The target was a DUF952 domain-containing protein from Lacihabitans soyangensis.

Target sequence: MISLQMQWWLTTINSKMLYHVVKETHWNTFKKSNLYFSETFDTENFIHLSEASQIKGVLKRYYKNQNNLLILCIEKEKLTSDLIYEKATNNDYFPHLYGGLNINAISKIIKGTYLELIDIEL

Starting nanobody sequence, numbered sequentially rather than by an antibody scheme: EVQLVESGGGLVQAGGSLRLSCAASGSTPNINAMGWYRQAPGKQRVVVASILNNGRTSYSNSVKGRFTISRDNAKNTVYLQMNSLKPEDTAVYYCWLYKKGGGLYWGQGTQVTVSS

Predicted complex (target, then binder):
């Protein structure tokens, strides 16, 4: 039996996943390489990543009614580029990856339309 | 449209050093990032180090403190200084370049062999 304090502690430790929404057409230009760069990297020098709780907002703001979307599920501890939490949309802090995303940090890819993904449990 | 040529590989004893170079030629405007990855025999390629156009560097945990990436923008060249080499660093080292607009380019690789 796990106590309520241990359940809270295990939930905090398990916040080790990050997420990235991308159009499949953009992903396909990188999927055979070992390194991924987002569409916005060229202007910002970082890749926007998200915590699980932030994904619904990202989908709603930027991907509404789009098809062929991917959610990249990322193991935070495997990232090789610097990860910095910075103030962004809605005064929330978002994880920004300052460099390429090493593809071996991606453990799962979920494909769907906006409607299929907007209420996904991550 | 972009060609990358690595040099500087070779055989070295454990604890030794090597300096890799990678020169970019062809259509080189708007290079956003350059770096290195390596592939050991029978294994997948893994990222080693990167350097952005603003000078920010990043390293895999296995090489932090031993390897240093740098670039010379006038020569469109990236370097990897490898110190305190270990047998597990034995691999083909590939230069890569990310060009603004989505272009990823790879070199043909240079062999590094670290003997015990």
């Amino acid at each position: 039996m796990i106590s309520l304090q241990m359940q809270w502690w295990l939930t905090t430790i398990n916040s080790k996943m990050l997420y990235h929404v991308v159009k499949e057409t953009h992903w396909n230009t990188f999927k055979k390489s070992n390194l991924y760069f987002s569409e916005t990297f060229d202007t910002e020098n970082f890749i926007h990543l998200s915590e699980a709780s932030q994904i619904k907002g990202v989908l709603k703001r930027y991907y509404k009614n789009q098809n062929n979307l991917l959610i990249l599920c990322i193991e935070k501890e495997k990232l090789t580029s610097d990860l910095i939490y910075e103030k962004a949309t809605n005064n929330d802090y978002f994880p920004h990856l300052y460099g390429g995303l090493n593809i071996n940090a991606i453990s799962k890819i979920i494909k769907g339309t906006y409607l299929e993904l907007i209420d996904i449990e991550l | 449209e972009v060609q990358l040529v690595e040099s500087g590989g070779g055989l070295v004893q454990a604890g030794g050093s090597l300096r890799l170079s990678c020169a970019a030629s062809g259509s080189t405007p708007n290079i956003n990032a350059m770096g290195w990855y390596r592939q050991a025999p029978g294994k997948q390629r893994v990222v080693v180090a990167s350097i952005l156009n603003n000078g920010r560097t990043s390293y895999s945990n296995s090489v932090k403190g031993r390897f240093t990436i740098s670039r010379d923008n006038a020569k469109n060249t990236v370097y990897l200084q490898m110190n305190s080499l270990k047998p597990e660093d034995t691999a083909v080292y590939y230069c890569w370049l990310y060009k603004k607009g989505g272009g990823l380019y790879w070199g043909q690789g240079t062999q590094v062999t670290v003997s015990s």

All structures, and every gain or loss in binding described here, were computational estimates rather than measurements.

## Variant 1

Y59S+G101H+L104F was modelled and appeared to impair binding severely relative to the starting design, which remained the current lead. Binder G101 in CDR3 had formed a backbone hydrogen bond to target D42. Binder Y59 in CDR2 had only grazed target T80, and L104 had skimmed target F30, S33, L35 and F37. The variant could not be placed reliably, and no swap could be singled out.

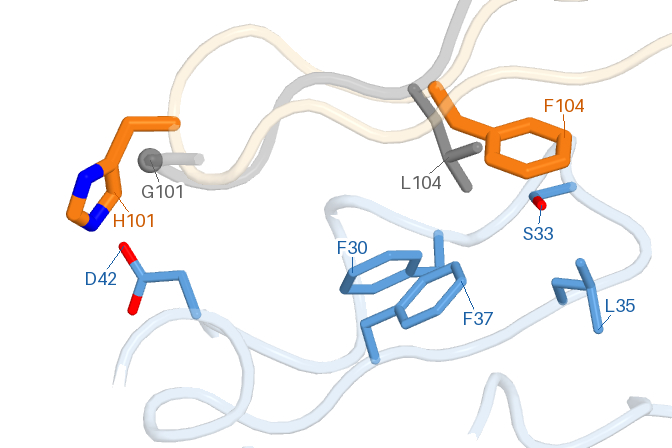
L104F and G101H near target F30, L35, F37 and D42, with old side chains gray, new ones orange and target residues blue. Each close-up shows one of several predicted models, with close polar atoms joined by dashes; some don't hold up in repeat predictions, and the text doesn't count them.

## Variant 2

Carrying S50R+L104F, the predicted complex was far less stable than the current lead. Binder S50 in CDR2 had made marginal contact with target S81. Both swaps added bulk close to the target, so crowding was plausible, but no dependable pose emerged to confirm it.

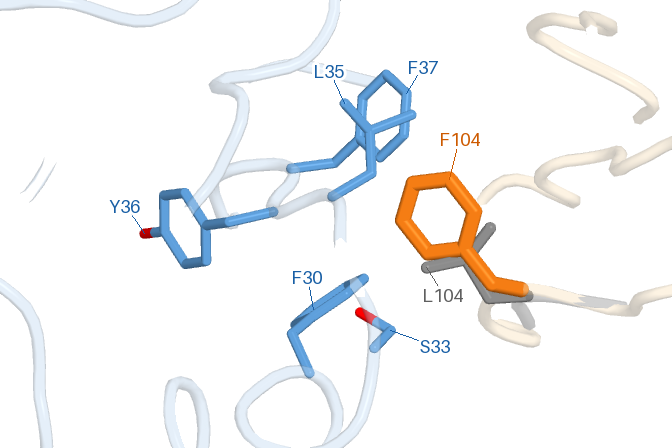
L104F near target F30, L35 and F37, overlaid on the earlier pose.

## Variant 3

The R56G variant was predicted to be a much weaker binder, with no clear binding position. Binder R56 in CDR2 had formed a salt bridge with target D82 and rested against target Y98. Glycine could supply neither charge pairing nor side-chain packing, which suggested that the arginine was an anchor.

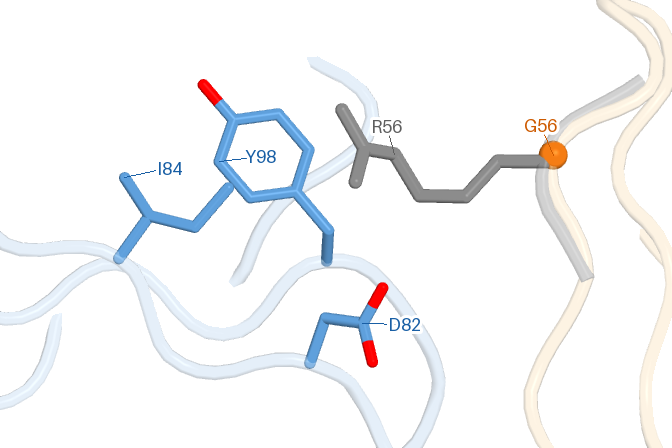
R56G near target D82, I84 and Y98, overlaid on the earlier pose.

## Variant 4

Modelling N32L suggested enhanced binding, and this variant became the current lead. Binder N32 in CDR1 had hydrogen-bonded to target D42, whereas leucine lay against both F41 and D42. Nonpolar contact with the phenylalanine probably outweighed the lost bond, particularly as D42 had other hydrogen-bond partners in CDR3.

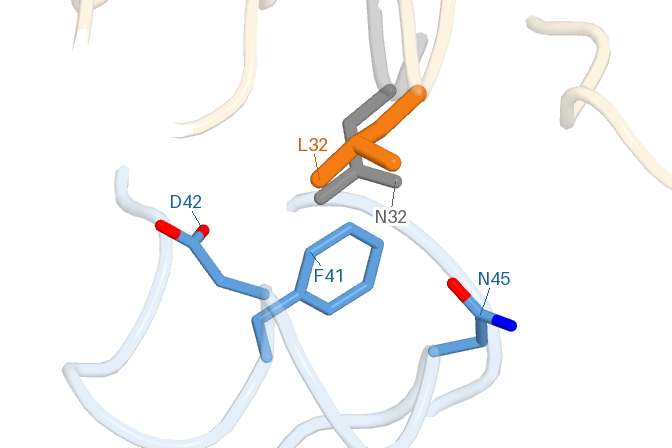
N32L beside target F41, D42 and N45.

## Variant 5

With L52N+W96S, the computed complex was much less stable than the current lead and lacked a reliable pose. Binder L52 in CDR2 had sat against target G99, and W96 in CDR3 had covered target L35 and F37. Both swaps replaced hydrophobic surface with polar groups, a likely liability at these contacts, although their effects were not separated.

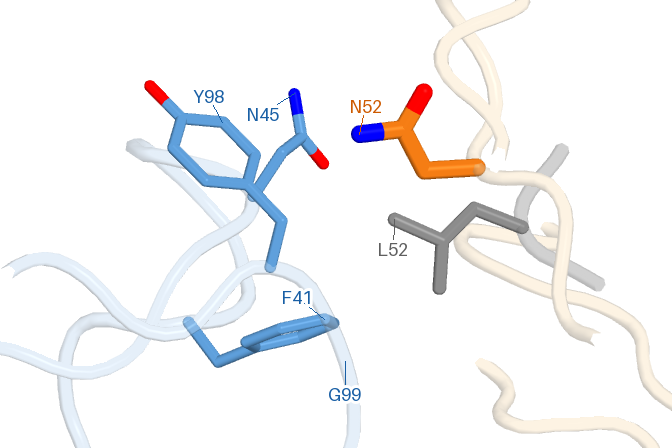
L52N near target F41, N45, Y98 and G99.

## Variant 6

G101D+L104N gave a far weaker predicted binder, whose position was uncertain. In the current lead, binder L104 contacted target L35, a poor partner for a polar amide. Aspartate at binder position 101 may also have been repelled by target D42, or simply been too large to replace glycine.

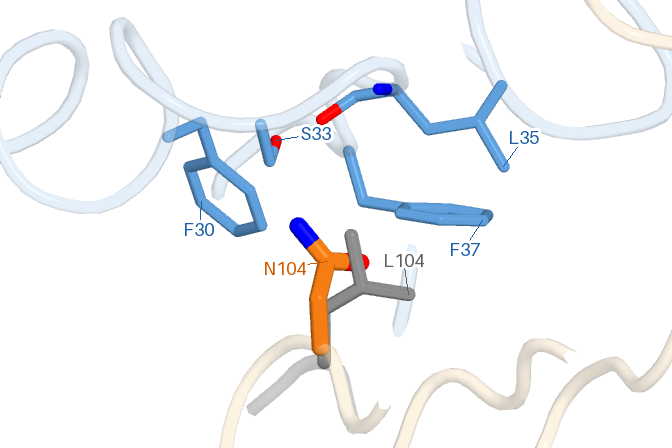
L104N near target F30, L35 and F37, overlaid on the earlier pose.

## Variant 7

The model of L52N+R56K+K99Q indicated greatly impaired binding and gave no trustworthy pose. Lysine kept the charge of binder R56 but lacked the flat guanidinium group suited to target D82 and Y98. However, L52N also altered the contact with target G99, so lysine itself was not shown to be inadequate. Binder K99 in CDR3 had made no consistent contact.

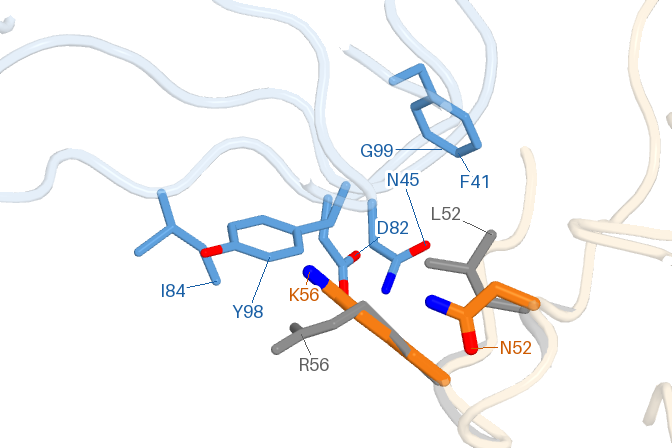
R56K and L52N near target D82, Y98 and G99, overlaid on the earlier pose.

## Variant 8

Carrying N30G+N54Y+Y59F, the modelled complex appeared more stable than the current lead and replaced it. Binder N54 in CDR2 had lacked a regular partner, but the longer tyrosine reached target N45. Binder position 30 in CDR1 stayed out of steady contact, and F59 brushed target T80 as Y59 had. The added ring contact was a plausible, though not isolated, source of the gain, which came despite losing a hydrogen bond between binder framework R45 and target N34.

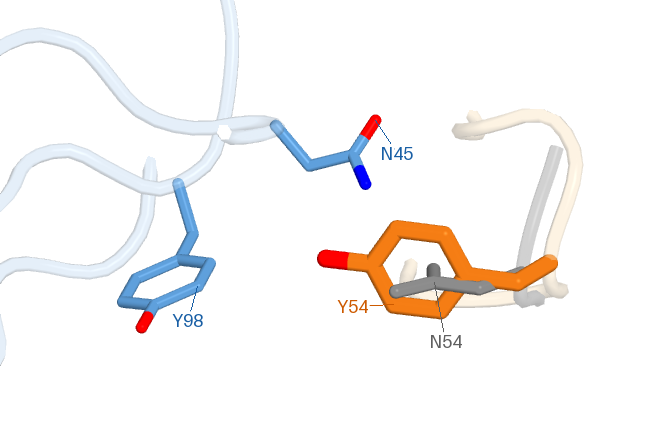
N54Y beside target N45 and Y98.

## Variant 9

The G101E+L104Y variant was computed to bind much more weakly and could not be positioned with confidence. Glutamate introduced bulk and negative charge where the binder backbone had bonded to target D42. Tyrosine put a larger, partly polar ring where leucine had met target L35. Either could have disturbed CDR3.

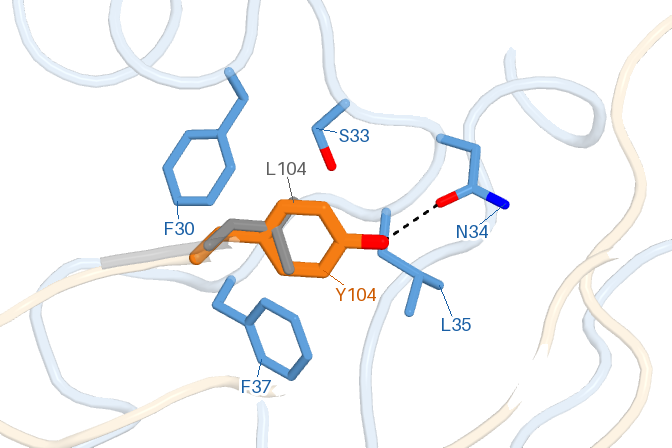
L104Y near target F30, S33, L35 and F37.

## Variant 10

A33D+L52V+Y98K was predicted to impair binding sharply, leaving the pose unresolved. Binder Y98 in CDR3 had nestled among target F30, F37, F41 and D42 while hydrogen-bonding to D42, a dual role that lysine was unlikely to fill. A33D in CDR1 added a charge near target F37, and L52V shortened the side chain facing target G99. Any of these could have contributed.

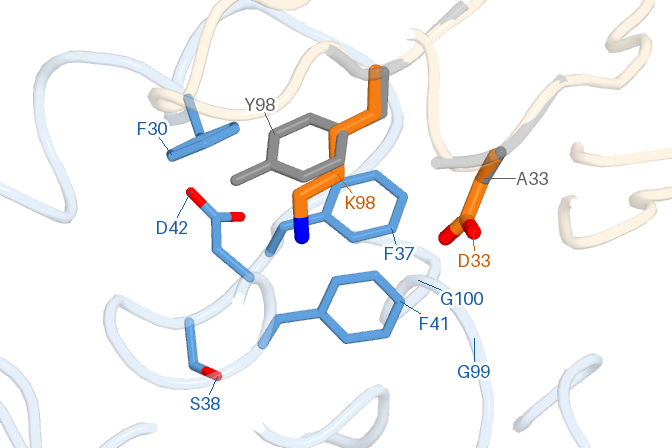
Y98K and A33D near target F30, F37, F41 and D42, overlaid on the earlier pose.

## Variant 11

With G102A+G103K in CDR3, the predicted complex was more stable, and the variant became the current lead. Binder G102 had only skirted target F30 and D42, while alanine settled against F30. Position 103 had no steady partner before or after. The new methyl contact may have helped, as may a stiffer loop with fewer glycines, but the swaps were not tested separately.

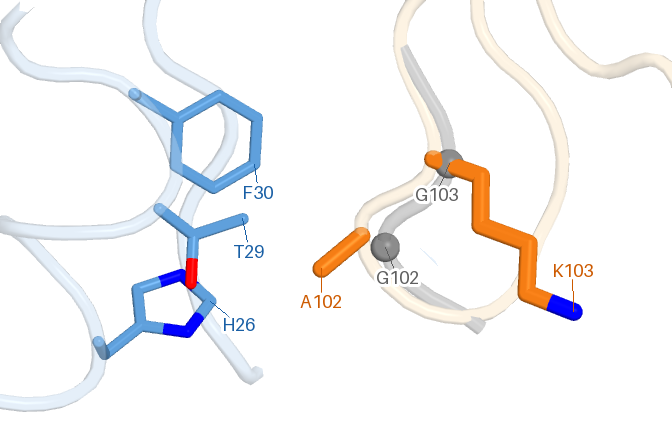
G102A and G103K near target H26, T29 and F30.

## Variant 12

The L32P+S50F+L104P variant was a far weaker binder in the model, and its pose shifted. Binder P32 lost the leucine's contacts with target F41 and D42. Binder F50 met target F41, N45, Y98 and G99, while P104 lay against F30 and F37 instead of L35.

Elsewhere, binder Y37 gained a hydrogen bond to the target G100 backbone, and binder L52 and R56 reached target D42 and N45, respectively. Framework R45 lost its packing against target N34, and V47 parted from target L35 and N102. The new contacts evidently did not compensate for disrupting the earlier arrangement.

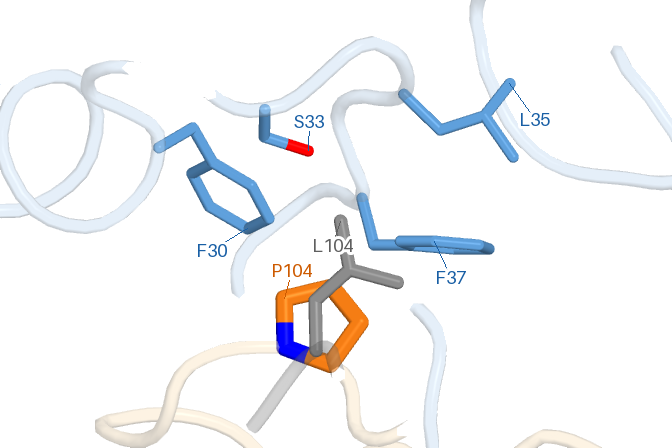
L104P near target F30, S33, L35 and F37.

## Variant 13

Modelled alone, A102I appeared to impair binding, plainly but not drastically. Isoleucine kept the alanine's contact with target F30 and added H26, but binder Y98 no longer packed against target D42. The larger, branched side chain may have nudged the loop, gaining a peripheral contact at the expense of a central one.

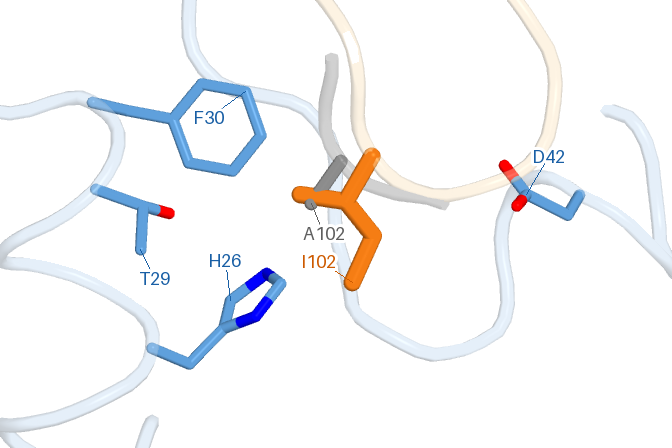
A102I near target H26, F30 and D42.

## Variant 14

Carrying Y98F+G101Y+A102Y, the computed complex was far less stable than the current lead and had no well-defined pose. Phenylalanine retained the ring of binder Y98 but removed the hydroxyl available to target D42. The two tyrosines greatly enlarged small loop residues beside target D42 and F30. The cost of losing the hydroxyl could not be separated from possible crowding.

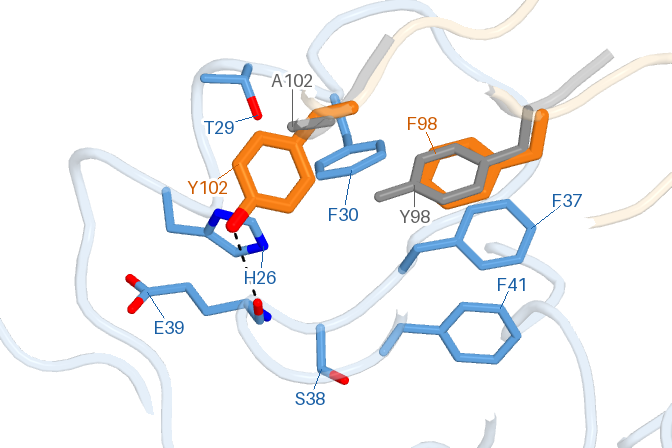
Y98F and A102Y near target H26, F30, F37 and F41.

## Variant 15

T57S+Y98N+L104F was predicted to bind far more weakly, without a dependable pose. Asparagine could form hydrogen bonds but lacked the reach and aromatic face that binder Y98 had offered the target's phenylalanines. L104F enlarged the residue facing target L35, while binder T57 in CDR2 had been only marginally in contact with target D82. The missing ring was a likely but unproven cause.

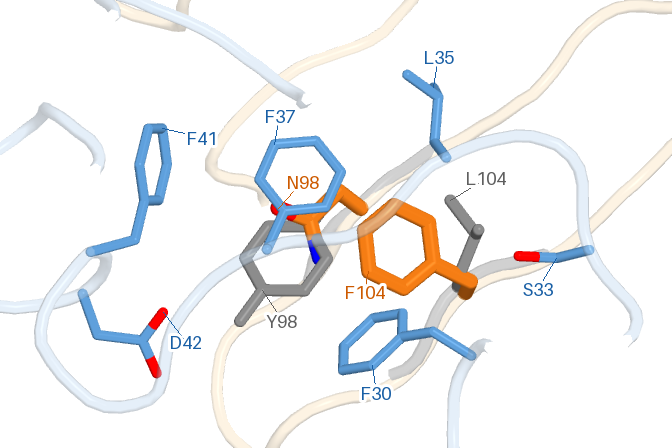
Y98N and L104F near target F30, L35, F37 and F41, overlaid on the earlier pose.

## Variant 16

G101Y was modelled by itself and appeared to impair binding severely. The backbone hydrogen bond to target D42 survived, although binder L52 lost contact with target G99. These contacts did not readily explain so large a drop. Since every variant replacing G101 had fared badly, the loop may have depended on glycine's small size or backbone freedom.

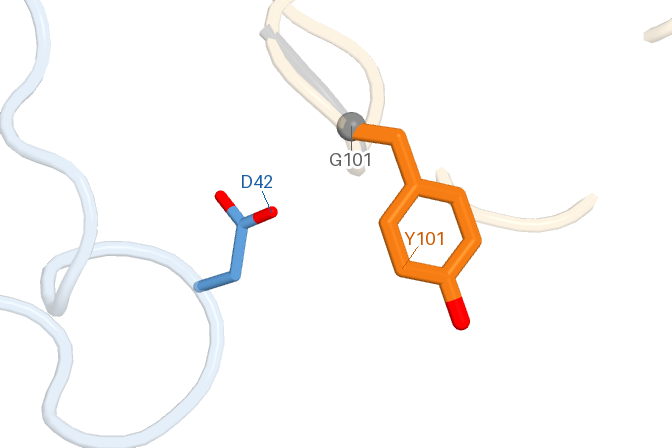
G101Y beside target D42.

## Variant 17

With A33S+S58E, the predicted complex was much less stable than the current lead, and its geometry was uncertain. Binder A33 had no persistent contact by this stage, whereas S58 in CDR2 rested against target S81. Glutamate may have been too large there or been repelled by neighbouring target D82, but an effect of A33S could not be excluded.

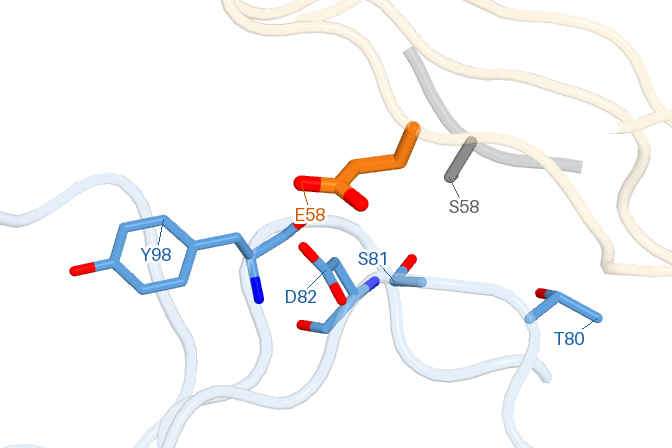
S58E near target T80, S81, D82 and Y98.

## Variant 18

The L52F+K100R+G101V variant was a much weaker predicted binder and could not be placed reliably. Binder L52 had contacted target G99, while CDR3 residues K100 and G101 had both engaged target D42. Arginine preserved the charge, but phenylalanine added bulk and valine restricted the backbone. Losing G101 might have been enough, given the result for G101Y alone.

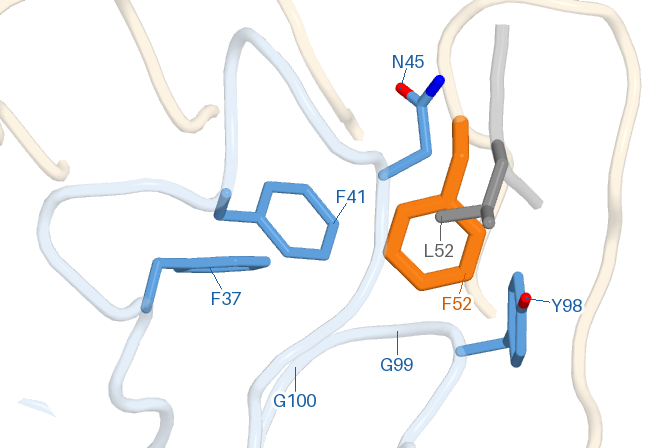
L52F near target F37, F41, Y98 and G99.

## Overall best design

The best design was variant 11, which carried N30G+N32L+N54Y+Y59F+G102A+G103K. It was predicted to bind far better than the starting nanobody, with a confidently modelled interface that again included the hydrogen bond from binder R45 to target N34.

Final sequence: EVQLVESGGGLVQAGGSLRLSCAASGSTPGILAMGWYRQAPGKQRVVVASILNYGRTSFSNSVKGRFTISRDNAKNTVYLQMNSLKPEDTAVYYCWLYKKGAKLYWGQGTQVTVSS

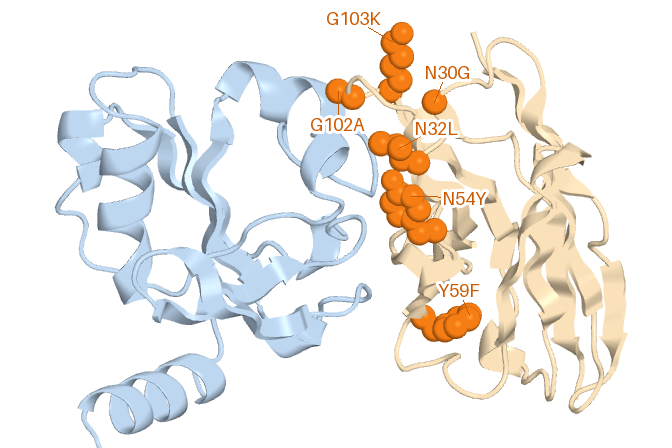
The whole final complex, with the target pale blue, the binder pale orange and side chains that differ from the start as orange spheres.

## What the predictions favored

The predictions favored hydrophobic cover for target F30, L35, F37 and F41, together with hydrogen bonds to D42. Binder Y98 supplied both, supported by aromatic W96, aliphatic L32 and L104, and small A102. Binder K100 lay against target D42, and glycine at 101 bonded to it through the backbone.

In CDR2, the favored design paired R56 with target D82 and Y98, L52 with target G99, small S58 with target S81, and aromatic Y54 with target N45. Framework R45 and V47 extended the interface to target N34, L35 and N102.

The clearest changes to avoid, each tested alone, were removing the R56 side chain, putting a bulky residue at G101 and enlarging A102 to isoleucine. Replacing binder A33, S50, L52, W96, Y98 or L104, or adding acidic residues near target D42 or D82, was also disfavored, though only in combinations. Overall, the predictions favored modest additions of packing around an intact central interface.